Mutating a nanobody against a STAS domain-containing protein

Target, a STAS domain-containing protein from Betaproteobacteria: MHINAQQENGICRLQMEGELTIYHSLEIRDGLMGHLAANAEIELDLSGVTEMDTAGFQLLLAAKREGTRLGKAVRFVSHSQAALEVIDLYDMAAQFGDPLLLSARQ

Starting nanobody, numbered sequentially along its chain: QVQLQESGGGLVQPGGSLRLSCAASGSISSNDIVGWYRQAPGKQREPVAISLLPIPAKYAEPVKGRFTISRDNAQNKVYLQMNSLKPEDTAVYYCWLLTLDIFEDSWGQGTQVTVSS

Co-folded model of the target and the binder:
């Protein structure tokens, strides 16, 4: 599991690569929290995610909730097939309110 | 903040078994991620077993089939059953809890496990 950060036009884009799963929970939490602390706007790019489970998805949800609590933005900007399958199982497209998640159902 | 305290470590012969216990000062919810990490001398802390109900727990490859994580949310405890212990399992074992509702984690102080003849 790797998180690559790039700053672009004042927005921190996080490329998440590999297994976004319970096994990597500490690494995922620490990475997300560290970037959330340092940035007002974060875009999560899930296109490199090769496997996701419910723990991985709940970590992303928790980071988005923490961002909202802090007055910060956390947005999903793309996803892999592995990420989509978990998102579809939870029917979370409406809960996130992100257009990319909703459009991926097509 | 939840405080965690491990117990059950010690010296054991190769092939032996130990059961680690982790007591939490507050409630453990089914929405909390719980786990065990270990750190051998001179090495980085590494995951051993991580659990979030109801999905199956995940284990490090070297411990699959030998270690089992479990929890008793009613008593606020997490366990690690360690069977068929090997010298390479020698490490300080740490209990870890991530409370997803507030996106915060807690660590225990660690318990030493030594596998030696």
């Amino acid at each position: 599991m790797h998180i690559n950060a790039q700053q672009e036009n004042g927005i921190c884009r996080l490329q998440m690569e590999g297994e976004l799963t319970i096994y990597h929970s500490l690494e995922i939490r620490d990475g997300l929290m560290g970037h959330l602390a340092a940035n007002a706007e974060i875009e999560l790019d899930l296109s490199g995610v090769t496997e996701m489970d419910t723990a991985g998805f709940q970590l992303l949800l928790a980071a988005k909730r923490e961002g909202t609590r802090l007055g910060k933005a956390v947005r999903f900007v793309s996803h892999s097939q592995a990420a989509l399958e978990v998102i579809d199982l939870y029917d979370m497209a409406a809960q996130f309110g992100d257009p990319l998640l909703l459009s991926a159902r097509q | 903040q939840v405080q965690l305290q491990e117990s059950g470590g010690g010296l054991v012969q190769p092939g032996g078994s130990l059961r680690l216990s982790c007591a939490a000062s507050g409630s453990i919810s089914s929405n909390d991620i719980v786990g065990w990490y270990r750190q051998a001398p001179g090495k980085q802390r590494e995951p051993v077993a991580i659990s979030l109900l109801p999905i199956p727990a995940k284990y490090a490859e070297p411990v699959k089939g030998r270690f089992t994580i479990s929890r008793d949310n009613a008593q606020n405890k997490v366990y690690l059953q360690m069977n068929s212990l090997k010298p390479e399992d020698t490490a300080v074992y740490y209990c870890w809890l991530l409370t997803l509702d507030i996106f915060e984690d807690s660590w225990g102080q660690g318990t030493q496990v030594t596998v030696s003849s």

All structures and binding outcomes here were computed by a model, not measured in an experiment.

1. The first variant carried Y59->F in the binder's CDR2, where the tyrosine only grazed target Y23. The predicted interaction was essentially undisturbed, and the starting design remained the incumbent, the best design so far. F59 grazed the same residue, suggesting that the hydroxyl had contributed little.

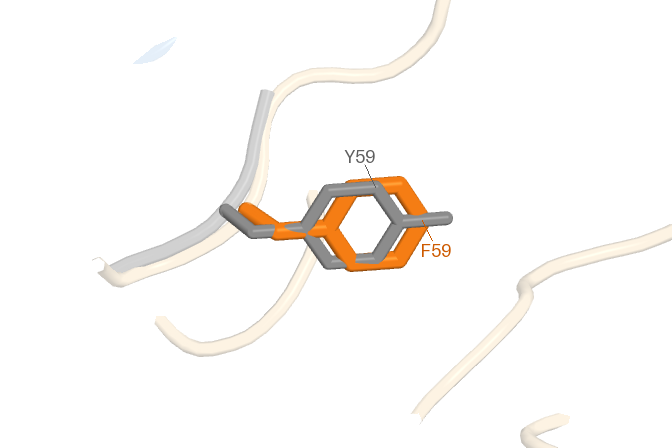
Y59->F, with the old side chain gray and the new one orange; target residues, blue in these close-ups, are too distant to appear here. Only one of the repeated predictions is pictured each time, with dashes for its possible hydrogen bonds; some don't hold up in repeat predictions, and the text doesn't count them.

2. E104->R reversed the charge of a CDR3 residue that had lightly brushed target R29. Under this mutation, predicted binding was better, and the variant became the incumbent. R104 formed a salt bridge with target E66, which may have outweighed the cost of sitting near the positive charges of target R29 and R69.

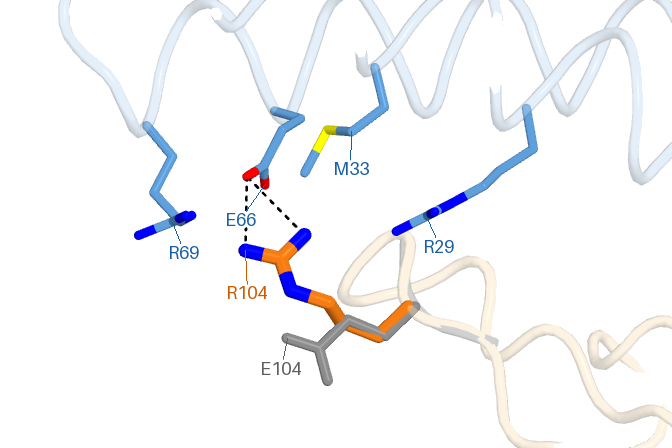
E104->R with target R29, M33, E66 and R69.

3. S51->G removed a small CDR2 side chain in marginal contact with target I22. The mutation was computed to be about binding-neutral and was not kept. G51 stayed at the fringe of target I22, while binder I55 stopped packing against target T54, apparently at little cost.

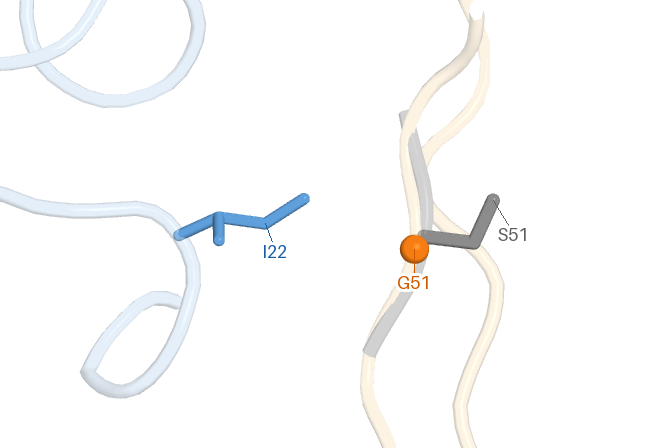
S51->G beside target I22.

4. I55->P + R104->Y altered two loops. In CDR2, I55 had rested against target D53 and T54; in CDR3, R104 had paired with target E66 near R29 and R69. Predicted affinity declined steeply from the incumbent, which was retained. The model could not place this variant reliably. Proline may have distorted CDR2, and tyrosine cannot form a salt bridge, but the two effects were not separated.

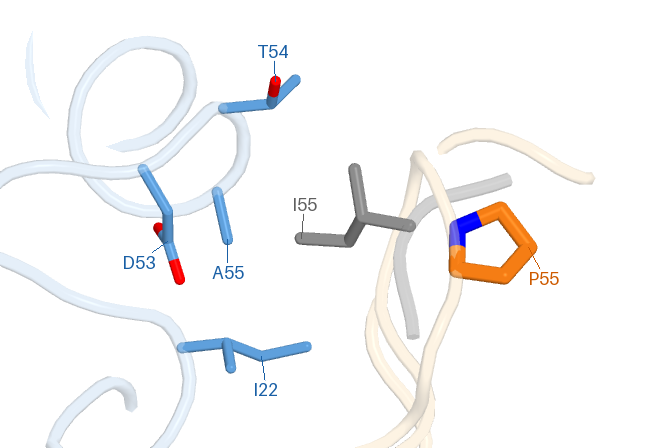
I55->P laid onto the earlier design's pose, with target I22, D53, T54 and A55.

5. I33->L + L52->V exchanged aliphatic side chains at I33 in CDR1, which lay against target S25 and L59, and L52 in CDR2, which met target A55. Modelled binding deteriorated sharply, and the pair was dropped. L33 only skimmed target I22, S25 and L59, V52 met target I22 instead of A55, and binder L100 lost its packing against target L59. Side-chain length and branching probably mattered here, since keeping both residues hydrophobic was not enough.

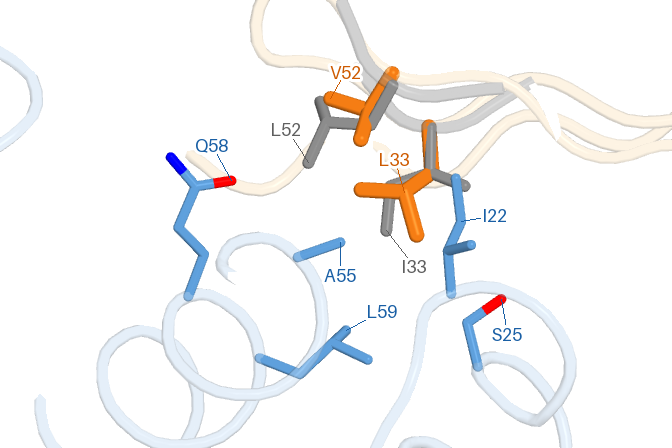
I33->L + L52->V with target I22, S25, A55, Q58 and L59.

6. L52->P + L100->R replaced the leucine on target A55 and a CDR3 leucine that contacted target L59 and made a backbone hydrogen bond to target R65. Applied to the incumbent, the pair was predicted to be highly detrimental and was discarded. No dependable arrangement of the complex emerged. Either a backbone constrained by proline or a charge placed against a nonpolar surface could have been responsible.

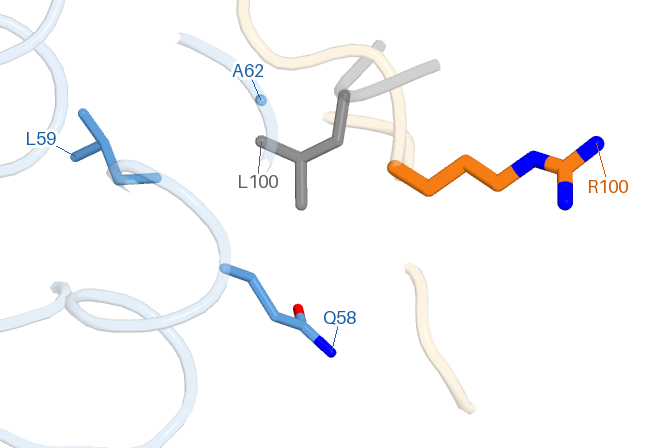
L100->R with target Q58, L59 and A62.

7. Y59->L removed the aromatic ring from the CDR2 position at the edge of target Y23. The mutation left the modelled interaction much as it was, and the incumbent stood. The leucine made the same glancing contact, so the ring also appeared dispensable.

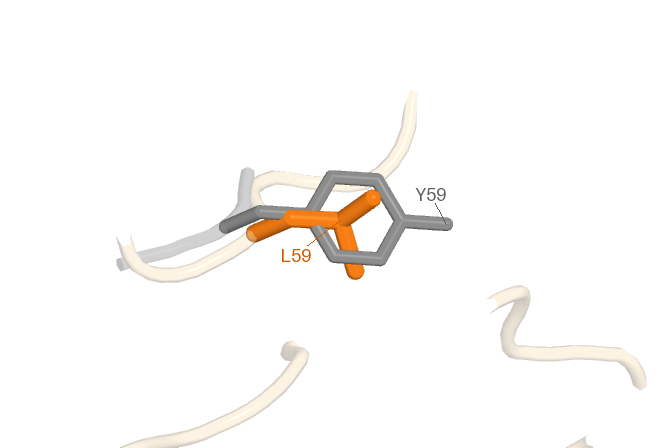
Y59->L, with no target residue near enough to draw.

8. D32->T + I102->T introduced threonine at a CDR1 position with no persistent target contact and at a CDR3 position that just reached target E66. Under these mutations, predicted binding was better, and both joined R104 in the new incumbent. The threonines engaged the target no more than their predecessors had. Elsewhere, binder I33 gained packing against target I22, and binder I55 lost it against target T54. These contacts did not clearly explain the gain, and neither mutation was tested alone.

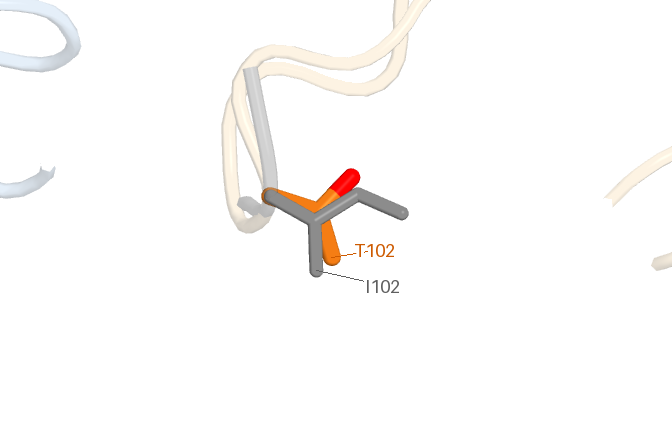
I102->T, with no target residue within drawing range.

9. N31->S + K58->Y changed a CDR1 residue with no stable target partner and a CDR2 lysine that lay along target I22 and Y23 and formed a salt bridge with target E51. The pair was a large loss for predicted binding and was rejected. Y58 kept the packing but not the salt bridge. Binder L100 gained contact with target A62, but binder I33 no longer packed against target S25, and binder F103 lost its backbone hydrogen bond to target R29. Removing the charge pair may have unsettled the wider interface.

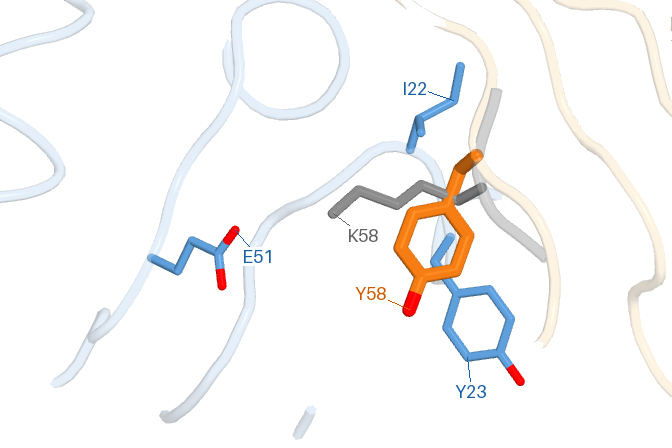
K58->Y with target I22, Y23 and E51.

10. S29->T + K58->Y combined a change at another CDR1 residue lacking steady target contact with the same replacement of the lysine on target I22, Y23 and E51. Computed affinity fell far below that of the incumbent, which stayed. The variant's placement was too uncertain to read contacts from, but the shared mutation at position 58 was the likelier cause.

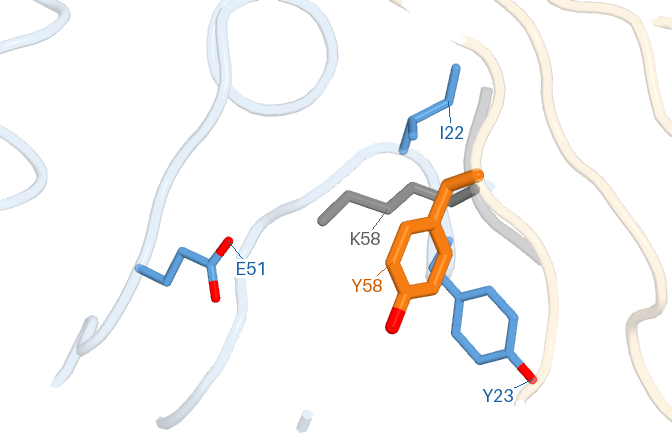
K58->Y superimposed on the earlier design's pose, with target I22, Y23 and E51.

11. K58->Y was then made alone, replacing the lysine that contacted target I22, Y23 and E51. Predicted binding deteriorated severely versus the incumbent, and the variant was set aside. It had no reliable bound pose. This mutation was therefore sufficient for a large loss, plausibly because lysine offers both a flexible hydrocarbon stem for packing and a positive tip for target E51, whereas tyrosine is bulky and uncharged.

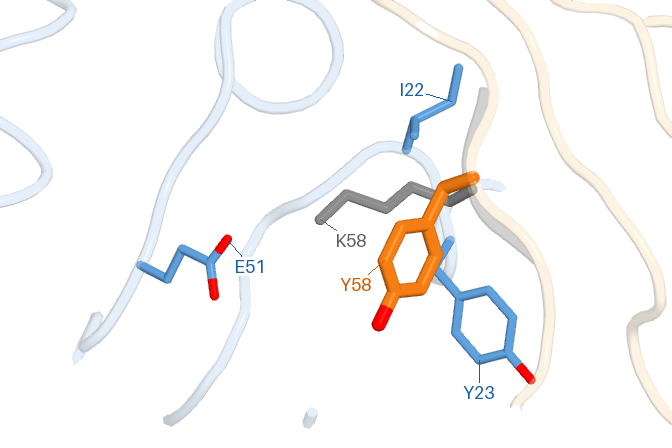
K58->Y on the earlier design's pose, beside target I22, Y23 and E51.

12. L52->I + L100->Y changed the CDR2 leucine on target A55 and the CDR3 leucine, which now rested on target Q58 and L59. Applied to this binder, the pair was predicted to be very harmful and was not adopted. The model found no convincing way to dock it. Branching nearer the backbone at 52 or a large ring at 100 might have fitted poorly against the target helix.

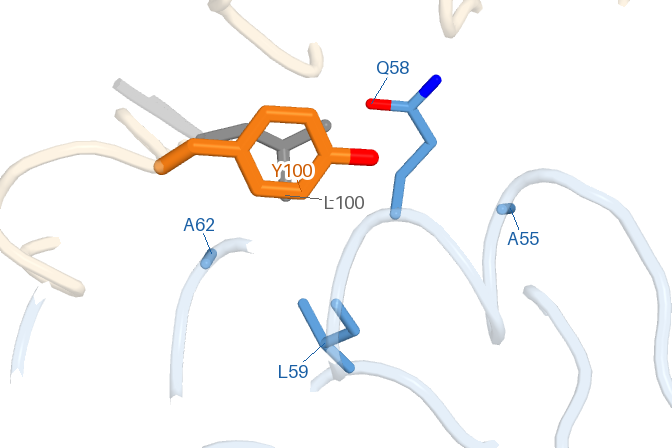
L100->Y with target A55, Q58, L59 and A62.

13. K58->Y + R104->E removed the lysine on target I22, Y23 and E51 and restored the original glutamate at 104. In this incumbent, R104 sat near target R69 and no longer showed its salt bridge to target E66. Due to these mutations, the predicted interaction was badly undermined, and neither was kept. No trustworthy pose resulted. Since K58->Y alone had been so costly, the variant said little about position 104.

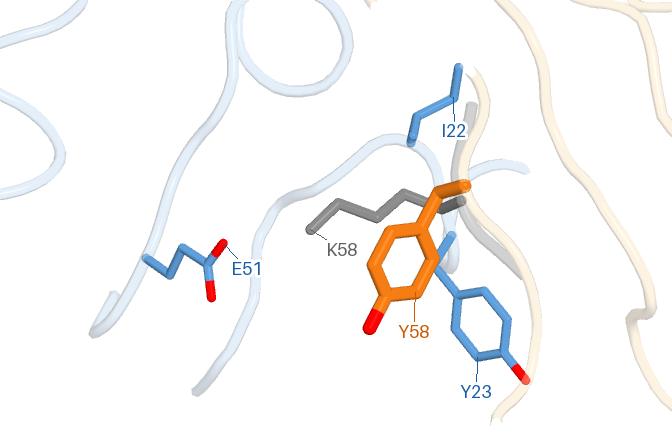
K58->Y overlaid on the earlier design's pose, near target I22, Y23 and E51.

14. A57->P + K58->Y changed neighbours in CDR2: an alanine without lasting target contact and the lysine engaging target I22, Y23 and E51. Under this pair, modelled binding was worse, and the incumbent held. Y58 packed only against target Y23, while binder I33 lost its packing with target I22 and S25, as did binder A60 with target Y23. The decline was smaller than in the other Y58 variants, for reasons the contacts did not reveal.

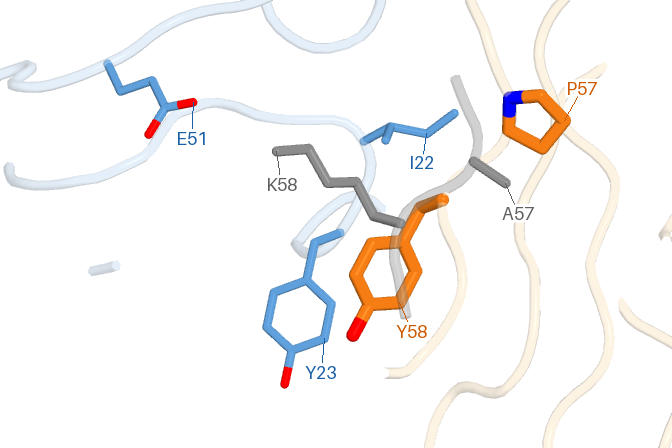
A57->P + K58->Y with target I22, Y23 and E51.

15. A57->P was next made by itself, at the CDR2 position with no regular target partner. It was roughly binding-neutral in the prediction and was not carried forward. P57 also made no steady contact, and the loop's apparent tolerance of it pointed to Y58 as the source of the preceding loss.

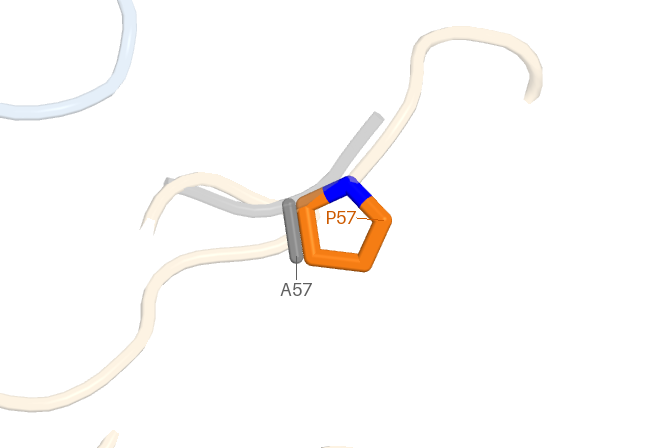
A57->P, with no target residue close enough to show.

16. F103->W enlarged a CDR3 ring that nestled among target R29, L32, M33, A62, A63 and E66, at a position that also made a backbone hydrogen bond to target R29. Predicted affinity showed a large decline from the incumbent, so phenylalanine stayed. W103 kept those neighbours and reached target L36, but lost the hydrogen bond. Binder I33 also stopped packing against target S25 and L59, and binder I55 against target I22. The bigger ring may have been accommodated at the expense of the other loops.

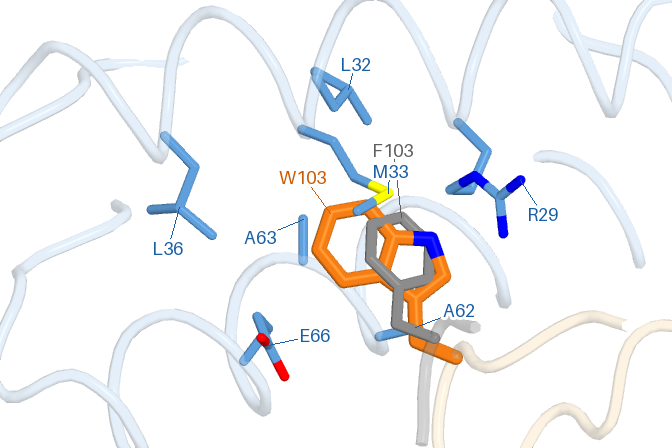
F103->W among target R29, L32, M33, L36, A62, A63 and E66.

17. Y59->S + F103->E shortened the CDR2 residue grazing target Y23 and put an acid in place of the ring lodged by target L32, M33, A62 and A63. Computed binding deteriorated greatly, and the incumbent was unchanged. E103 found no stable contact, and the binder shifted. Its I33 lost packing with target I22 and S25, and its L52 traded packing with target A55 for a backbone hydrogen bond to target Q58. Binder Y37 now hydrogen-bonded to target S25, and binder P47 met target I22. Position 59 had tolerated other changes, so the likelier cause was a negative charge facing a largely nonpolar pocket beside target E66.

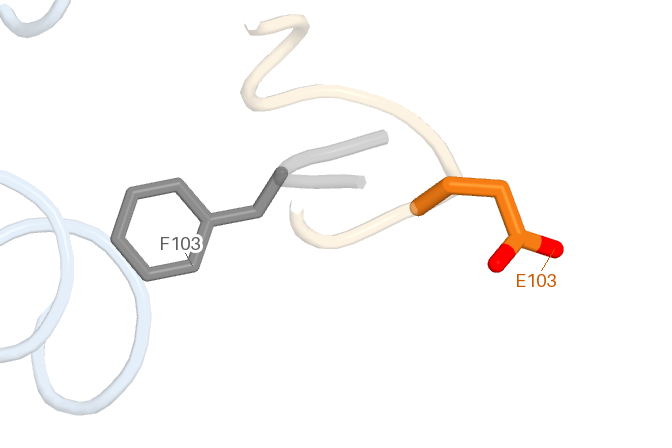
F103->E, with the old binder laid onto the new pose and no target residue near enough to draw.

18. L52->M placed a longer, unbranched side chain at the CDR2 position touching target A55. Applied to the incumbent, it was predicted to be about neutral for binding, and leucine was retained. M52 kept that contact and also reached target Q58, suggesting that a flexible hydrophobic residue could stand in for leucine without adding much.

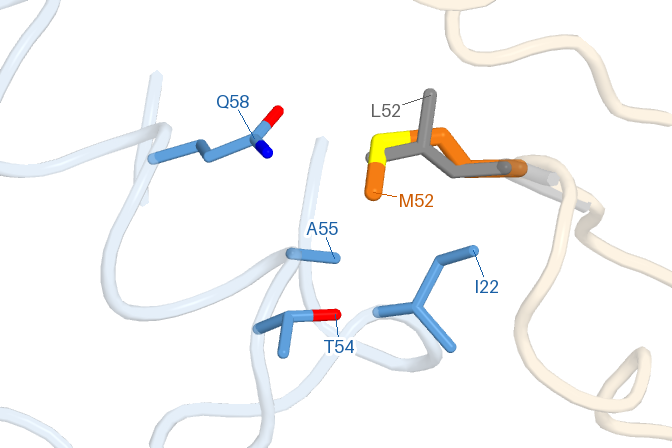
L52->M with target I22, T54, A55 and Q58.

The best design overall was variant 8, carrying D32->T + I102->T + E104->R. Its predicted binding was far better than that of the starting nanobody, and its interface was modelled with moderate confidence.

Final sequence: QVQLQESGGGLVQPGGSLRLSCAASGSISSNTIVGWYRQAPGKQREPVAISLLPIPAKYAEPVKGRFTISRDNAQNKVYLQMNSLKPEDTAVYYCWLLTLDTFRDSWGQGTQVTVSS

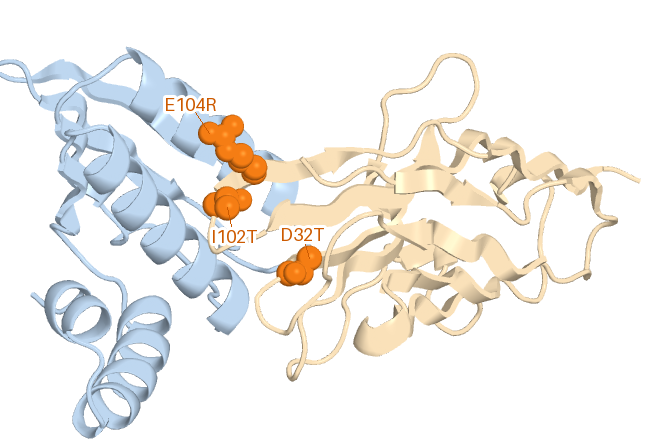
The whole final complex, with the target pale blue, the binder pale orange and the side chains changed by D32->T + I102->T + E104->R as orange spheres.

Against this target, the predictions favored closely fitted hydrophobic side chains flanked by charge pairs. The clearest preferences were phenylalanine at binder position 103, in the pocket between the target helices bearing M33 and A62, and lysine at 58, lying on target I22 and Y23 while pairing with E51. They also favored keeping the binder's aliphatic I33, L52 and L100 against target I22, S25, A55, Q58 and L59, although methionine served at 52, and 33 and 100 were changed only in double mutants. Binder Y37, W96 and W107 covered target L26, and binder D105 paired with target R29, but these positions went untested.

The predicted gains came at the margins, from arginine at binder position 104 and the threonines at 32 and 102 together, while single changes at 51, 57 and 59 made little difference. The predictions argued against tyrosine at 58 and tryptophan at 103. On the weaker evidence of double mutants, they also disfavored glutamate at 103, leucine at 33, proline at 55, proline or beta-branched residues at 52, and arginine or tyrosine at 100.